Student: The target is the ribonuclease VapC from an Actinomycetes bacterium: MLESVLLDSSAVIAFYNSGDKHHKKIVADISQTSAKFLISTITLTESMVAAFKVSEKESERMLQELTRGFEPFIEVTSQIAMAAAKLRAKTGLATPDAIISASASATGAMLWTFDKALAKAHNGSRLIGS

The starting binder is this nanobody: QVQLVESGGGSVQAGGSLRLSCAASGYINSIFYMAWFRQAPGKGDERVAVIFIGPGAPNYADSVKGRFTISQDNAKNTVYLQMNSLKPEDTALYYCASYAKRGGYRNIYNWGQGTQVTVSS

Structure prediction before any mutation:
């Protein structure tokens, strides 16, 4: 069975931006792993913001790229939303991070993140870049 | 349903260069990355370079870093491997592969037939 990895938003943004300080690290890590890579629809939101600021044509292009890499996207179901609320209440994580953590748990995926606080709060995570 | 055809192999003296090509056809829009592998006589397969088709981001095995460059020409659906400063240890059958992600747990690899590279002392 192929292992599943859920990427947080910063990892996805770094993957598509060669100027990001984490770009080479995330490219290397993804290339070295035989896994199904997943993203939450909250990460779709966060990754698309810059493209919409540029143009409608750029947003269409970026959505095609995210679709190529990560479809199907993991929806924020009511069950995931409830799990994220409990996690945020317990840990103080920002809501997007809590949703990402809950999404990784719901899918059985390992969470990959550059964020130390998220890595510490989420059981079964990999801190990229440490 | 991706077909991959390699070309550009041959014989070269140590220190020389070769450029391999891998032309892709069929259902290419779903390809996540393409890669070059090599199989030397009596050894297992080694993935020497990979390129993610969207961002065009490459990654290399340590054995070839600084000597090999992978690149893409998306208009021609072709990936290249520029091999410089070749060593006899680089002698191998070189073949390309495509990897496509599909929903669920299905990952689809397609493989080319390969092109021989021989590096003489």
């Amino acid at each position: 069975m192929l292992e599943s990895v859920l990427l947080d938003s910063s990892a996805v943004i770094a993957f598509y931006n060669s100027g990001d300080k984490h770009h080479k690290k995330i490219v290397a890590d993804i290339s070295q792993t035989s896994a199904k890579f997943l993203i939450s629809t909250i990460t779709l939101t966060e990754s698309m913001v810059a493209a919409f600021k540029v143009s409608e044509k750029e947003s269409e292009r970026m959505l095609q790229e995210l679709t190529r890499g990560f479809e199907p996207f993991i929806e924020v179901t009511s069950q995931i939303a409830m799990a994220a609320a409990k996690l945020r209440a317990k840990t103080g994580l920002a809501t997007p991070d809590a949703i990402i953590s809950a999404s990784a748990s719901a899918t059985g995926a390992m969470l990959w993140t550059f964020d130390k606080a998220l890595a510490k709060a989420h059981n079964g995570s990999r801190l990229i870049g440490s | 349903q991706v077909q991959l055809v390699e070309s550009g192999g041959g014989s070269v003296q140590a220190g020389g260069s070769l450029r391999l090509s891998c032309a892709a056809s069929g259902y290419i829009n779903s390809i996540f990355y393409m890669a070059w592998f090599r199989q030397a006589p009596g050894k297992g397969d080694e993935r020497v370079a990979v390129i993610f088709i969207g961002p065009g981001a490459p990654n290399y095995a340590d054995s070839v870093k600084g000597r090999f460059t992978i690149s893409q020409d998306n208009a021609k659906n072709t990936v290249y491997l520029q091999m410089n400063s070749l060593k006899p240890e680089d002698t191998a059958l070189y073949y390309c592969a495509s990897y496509a992600k599909r929903g669920g747990y299905r990952n689809i690899y397609n493989w080319g037939q390969g092109t021989q590279v021989t590096v003489s002392s």

Where do they meet?

Tutor: Binder Phe32 in CDR1 and Phe52, Pro55 and Ala57 in CDR2 cover a largely nonpolar helical patch that includes target Phe15, Tyr16, Val27 and Ile30. CDR3 reaches target Leu2 and the strand residues Lys36 and Phe37. Numbering runs sequentially along each chain, without an antibody scheme. Every structure and binding effect here is computed, and none is measured. Each step makes swaps in the best binder so far, the incumbent.

Student: What comes of Ile31 to Leu together with Asn59 to Arg?

Tutor: The pair is strongly disfavored by the calculation. Ile31 only grazes target Arg68, while Asn59 rests on target Ala28 and hydrogen-bonds to Ser31. The variant has no reliable placement on the target. A long, charged arginine may not suit the asparagine's spot, but either swap could be responsible.

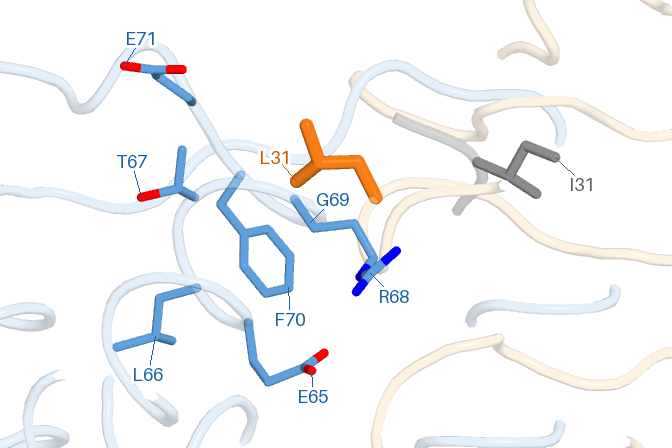
Ile31 to Leu, overlaid on the earlier pose near target Arg68 and Gly69, with the old side chain gray, the new one orange and target residues blue. Throughout, dashed lines are the polar contacts of just the one model drawn; the discussion ignores those that don't recur across predictions.

Student: And Phe32 to Ile?

Tutor: The calculation strongly disfavors it. The ring lies against target Phe15, Ile30 and Gly69, and with isoleucine no convincing complex emerges. Both residues are hydrophobic, so the ring's reach and flat shape probably matter.

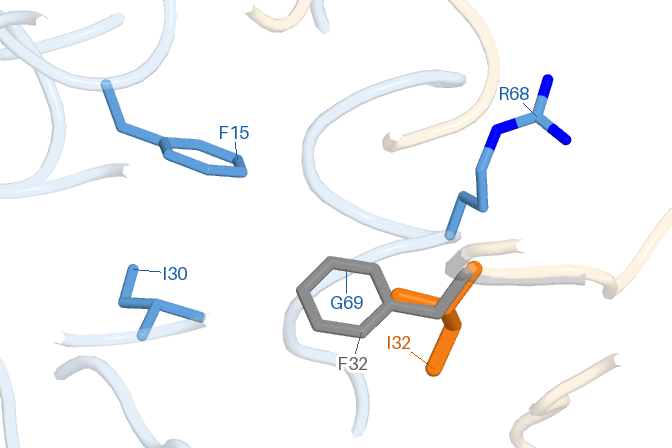
Phe32 to Ile, overlaid on the earlier pose, with target Phe15, Ile30, Arg68 and Gly69.

Student: How about Pro55 to Arg with Tyr109 to Leu?

Tutor: That is strongly disfavored too. Pro55 sits against target Phe15 and Tyr16, whereas Tyr109 in CDR3 just brushes target Ser34. The variant's pose is uncertain. Putting a flexible, charged residue against those aromatic rings may be costly, though the pairing prevents a firm attribution.

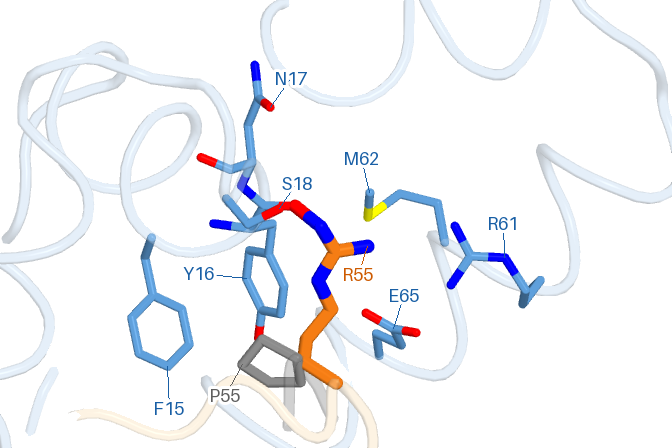
Pro55 to Arg, with target residues including Phe15, Tyr16 and Glu65.

Student: What does Ala57 to Ile do?

Tutor: It is favored by the calculation and gives a new incumbent. Alanine reaches only target Val27, while isoleucine also meets Phe15 and Tyr16, plausibly covering the nonpolar patch more fully. Other binder residues adjust: Phe32 and Pro55 give up target Phe15, Pro55 meets target Glu65, and framework Arg47 gains a hydrogen bond to target Ser31.

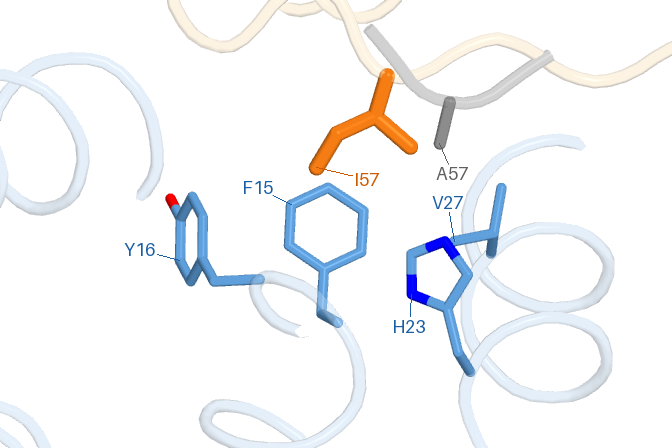
Ala57 to Ile, with target Phe15, Tyr16, His23 and Val27.

Student: What about Pro58 to Thr plus Lys101 to Asn?

Tutor: The calculation favors this step, and both swaps carry forward. Position 58 in CDR2 skims target Val27 either way. In CDR3, Lys101 hydrogen-bonds to the backbone of target Gly69 and Glu71, and asparagine keeps only the Glu71 bond. Binder Phe32 trades target Ile30 for Phe15, and some CDR2 packing is lost. These contacts do not explain the gain, and neither swap can be credited alone.

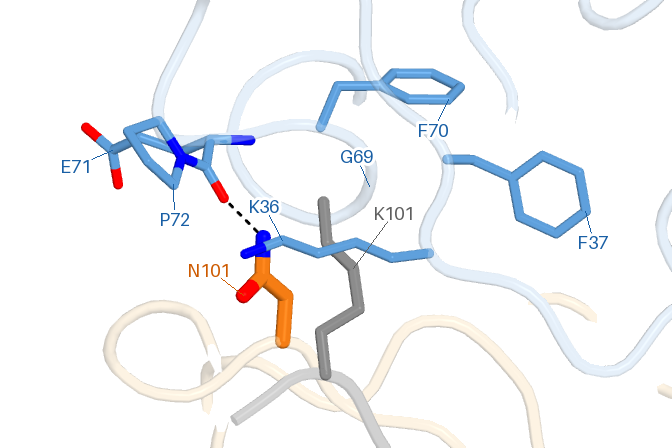
Lys101 to Asn, with target residues including Phe37, Gly69 and Glu71.

Student: How does Ile108 to Pro fare?

Tutor: It is strongly favored and joins the incumbent. Isoleucine at this CDR3 position touches target Leu2 and Lys36, while proline keeps just Leu2. Elsewhere, binder Tyr33 settles against target Ser31 and hydrogen-bonds to its backbone, and binder Phe32 returns from target Phe15 to Ile30. Proline restricts backbone motion, so it may hold CDR3 in a shape that suits the wider interface.

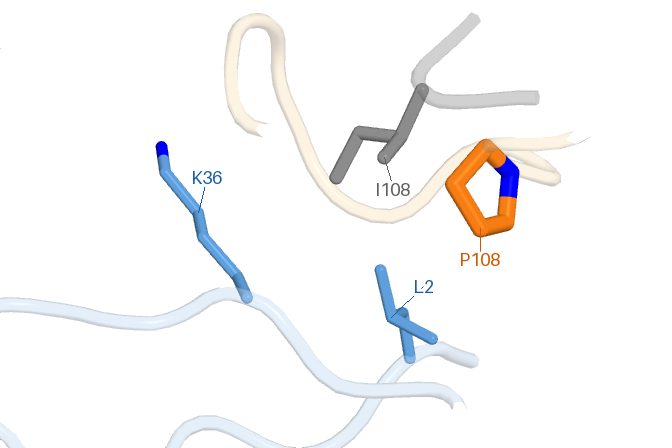
Ile108 to Pro, with target Leu2 and Lys36.

Student: Suppose the swaps are Asn59 to Ser and Pro108 to Val.

Tutor: Together they are strongly disfavored. Either residue at 59 makes only glancing contact with target Val27, Ala28 and Ser31. Valine loses proline's contact with target Leu2, and binder Arg102 loses its hydrogen bonds to the backbone of target Thr67 and Arg68. That suggests a rearranged CDR3, although the serine may contribute.

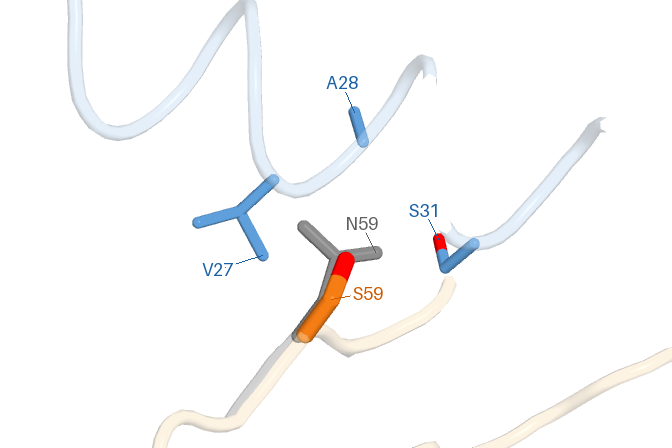
Asn59 to Ser, with target Val27, Ala28 and Ser31.

Student: And Phe52 to Asp?

Tutor: The calculation disfavors it by a wide margin. Phe52 nestles against target Phe15, Ile30 and Ser31, and the aspartate variant finds no dependable pose. The likely cost is twofold: aromatic packing disappears, and a charge that prefers water faces a largely nonpolar surface.

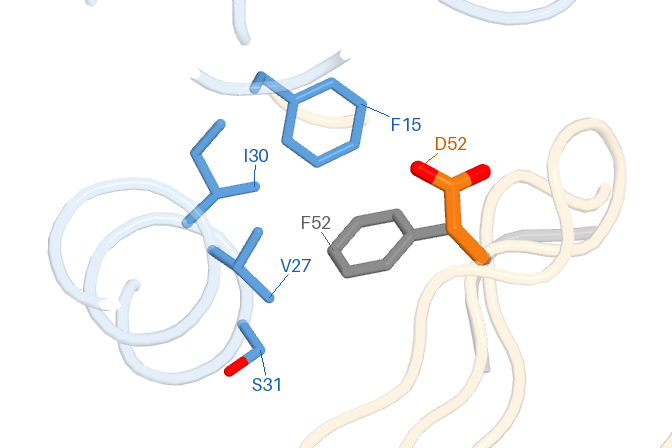
Phe52 to Asp, overlaid on the earlier pose, with target Phe15, Val27, Ile30 and Ser31.

Student: What happens with Tyr99 to Leu?

Tutor: This swap is strongly disfavored. The CDR3 tyrosine lies against target Ser34 and Phe37 and hydrogen-bonds to the backbone of Ala35. Leucine retains only Phe37, and binder Tyr33 also lets go of target Ser31. The position seems to need tyrosine's combination of a long ring and a polar tip.

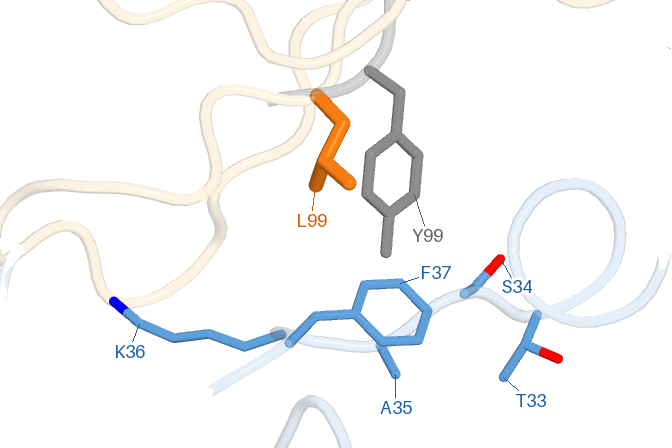
Tyr99 to Leu, with target Thr33 through Phe37.

Student: What of Tyr33 to His alongside Ile57 to Thr?

Tutor: The calculation heavily disfavors the combination. In the incumbent, Tyr33 holds target Ser31, and Ile57 spans target Phe15, Tyr16, His23 and Val27. The variant cannot be placed with confidence. Histidine may fall short of the backbone bond, and threonine offers less nonpolar surface, but their effects cannot be separated.

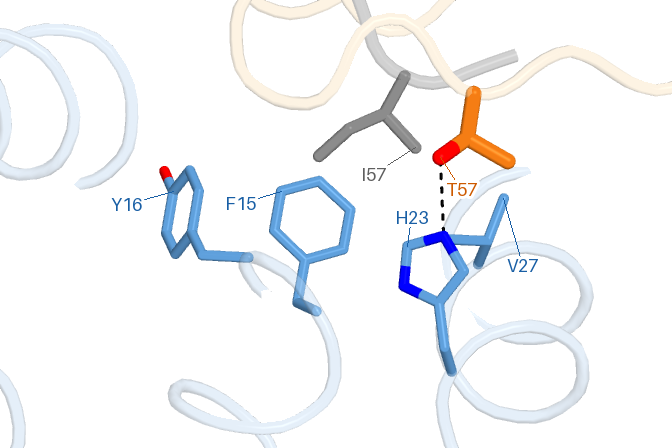
Ile57 to Thr, with target Phe15, Tyr16, His23 and Val27.

Student: How about Pro108 to Trp?

Tutor: It comes out strongly disfavored. Despite its size, tryptophan loses target Leu2 and finds no lasting partner. Binder Tyr109 gains a hydrogen bond to target Ser34, but binder Tyr33 and Pro55 lose target Ser31 and Tyr16, respectively. This lone swap supports the idea that proline helps organize contacts beyond its own.

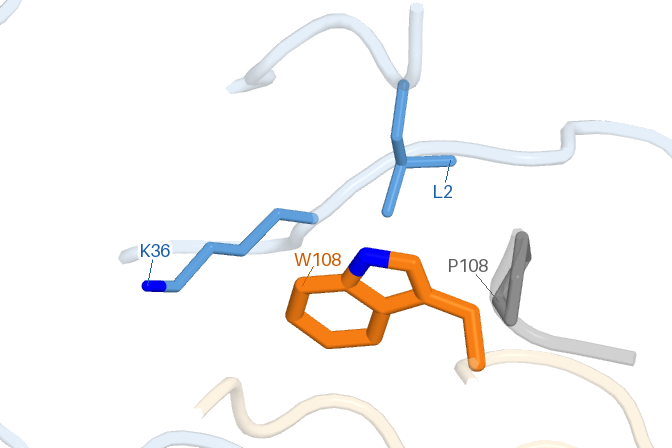
Pro108 to Trp, with target Leu2 and Lys36.

Student: And Ile53 to Glu with Pro108 to Tyr?

Tutor: Again the calculation strongly disfavors the step. Ile53 in CDR2 leans on target Arg68 and hydrogen-bonds to it through its own backbone. Glutamate hardly reaches that arginine, despite their opposite charges. Tyr108 loses target Leu2, as valine and tryptophan do, so the glutamate cannot be singled out.

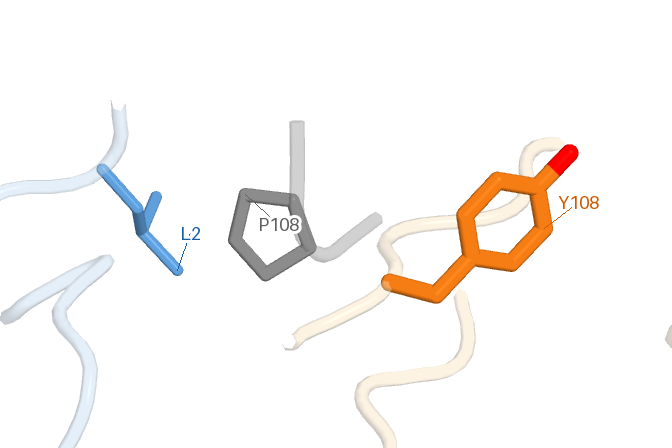
Pro108 to Tyr, with target Leu2.

Student: What follows from Arg102 to Lys and Gly104 to Leu?

Tutor: They are strongly disfavored. Arg102 bonds to the backbone of target Thr67 and Arg68, and Gly104 lightly touches target Lys36. Neither replacement keeps a stable contact, and the binder shifts. Lysine preserves the charge but lacks arginine's forked array of hydrogen-bond donors, while leucine may strain a loop shape that glycine allows. Either could account for the result.

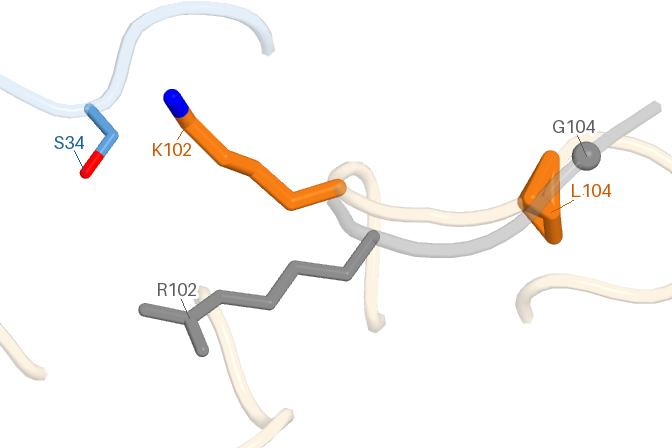
Arg102 to Lys and Gly104 to Leu, with the old binder overlaid on the new pose beside target Ser34.

Student: How do Ile57 to Trp and Tyr109 to Leu fare?

Tutor: The calculation disfavors them strongly. Tryptophan keeps isoleucine's partners, adds target Ser18 and hydrogen-bonds to the backbone of target Phe15. Leu109 loses a faint contact with target Ser34. Meanwhile, binder Tyr99 and Arg102 lose their bonds to target Ala35 and Thr67, respectively. The big ring may gain locally at the expense of other contacts, but Tyr109 to Leu appears in two disfavored pairs and could itself be the cause.

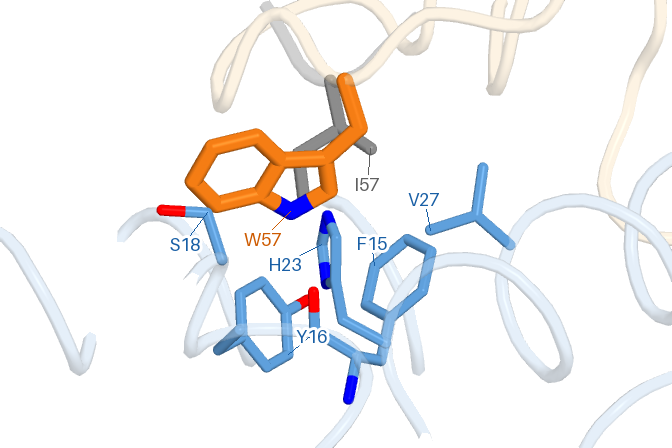
Ile57 to Trp, with target Phe15, Tyr16, Ser18, His23 and Val27.

Student: What about Asn101 to Tyr?

Tutor: It is disfavored, though less severely. In the current incumbent, Asn101 rests on target Phe37 and hydrogen-bonds to the backbone of Phe37 and Gly69. Tyrosine keeps all of that and adds target Lys36. Binder Phe32 gains target Phe37, while binder Ile57 loses target His23. The contacts offer no clear reason for the decline.

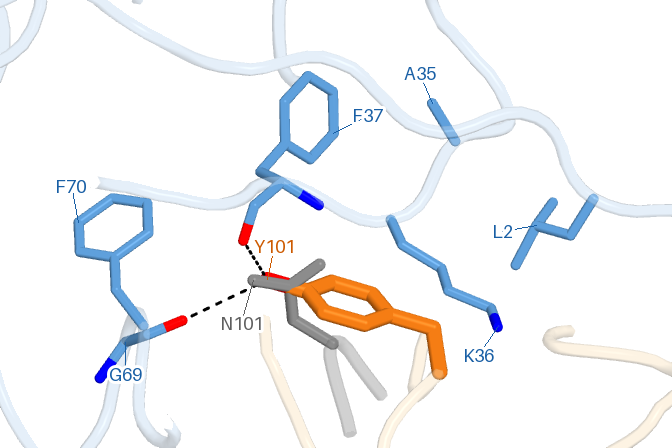
Asn101 to Tyr, with target residues including Lys36, Phe37 and Gly69.

Student: And Ile31 to Trp with Gly54 to Tyr?

Tutor: That pair is strongly disfavored by the calculation. The backbone of Ile31 now hydrogen-bonds to target Arg68, which tryptophan merely grazes. Tyr54 presses against that arginine, where glycine only skims it. The binder moves, with Phe32 losing target Ile30 and Phe70, and Tyr33 losing its bond to target Ser31. New contacts form elsewhere, but the combined bulk seems to unseat CDR1.

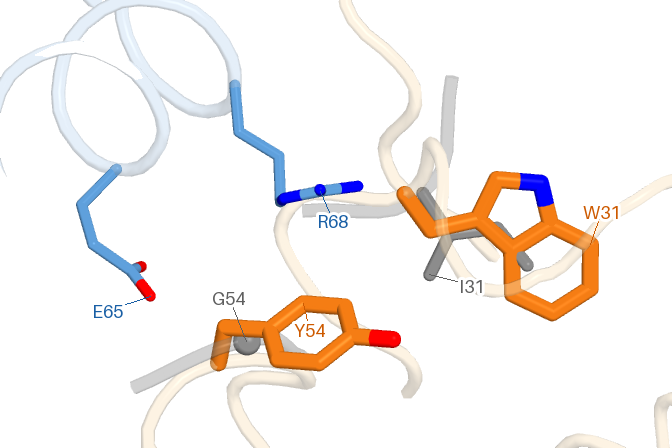
Gly54 to Tyr and Ile31 to Trp, with target Glu65 and Arg68.

Student: Which design stands best overall?

Tutor: The one carrying Ala57 to Ile, Pro58 to Thr, Lys101 to Asn and Ile108 to Pro. It is strongly favored over the start, and its interface is predicted with confidence. Its sequence is: QVQLVESGGGSVQAGGSLRLSCAASGYINSIFYMAWFRQAPGKGDERVAVIFIGPGITNYADSVKGRFTISQDNAKNTVYLQMNSLKPEDTALYYCASYANRGGYRNPYNWGQGTQVTVSS

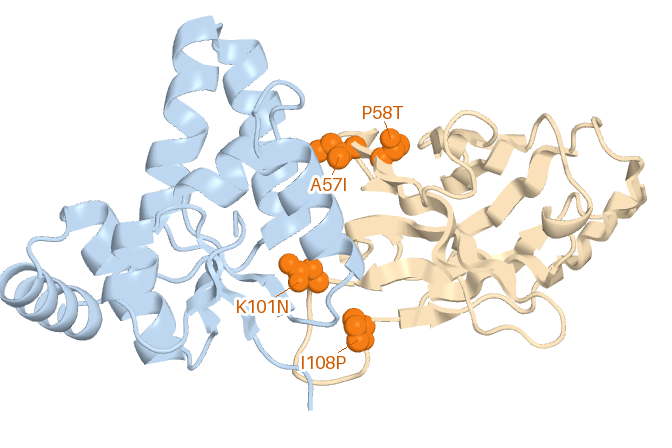
The whole final complex, with the target pale blue, the binder pale orange and side chains that differ from the start as orange spheres.

Student: So what does this target want from a binder?

Tutor: The predictions favor nonpolar cover for the helical patch around target Phe15, Tyr16, Val27 and Ile30, with phenylalanines at binder positions 32 and 52 and isoleucine over alanine at 57. Around that patch, they favor side chains that hydrogen-bond to the target's backbone: binder Tyr33, Tyr99, Asn101 and Arg102, with single swaps supporting the choices at 99 and 101. At binder position 108, beside target Leu2, they favor proline, probably for the shape it gives CDR3.

The calculation argues against a charge like aspartate's at 52, an aliphatic replacement for the ring at 32 or 99, tyrosine at 101, and giving up Pro108. On the weaker evidence of paired swaps, it also discourages arginine at 55 or 59 and added bulk near target Arg68. Extra contacts alone do not ensure better predicted binding, especially when bonds to the target's backbone are lost along the way.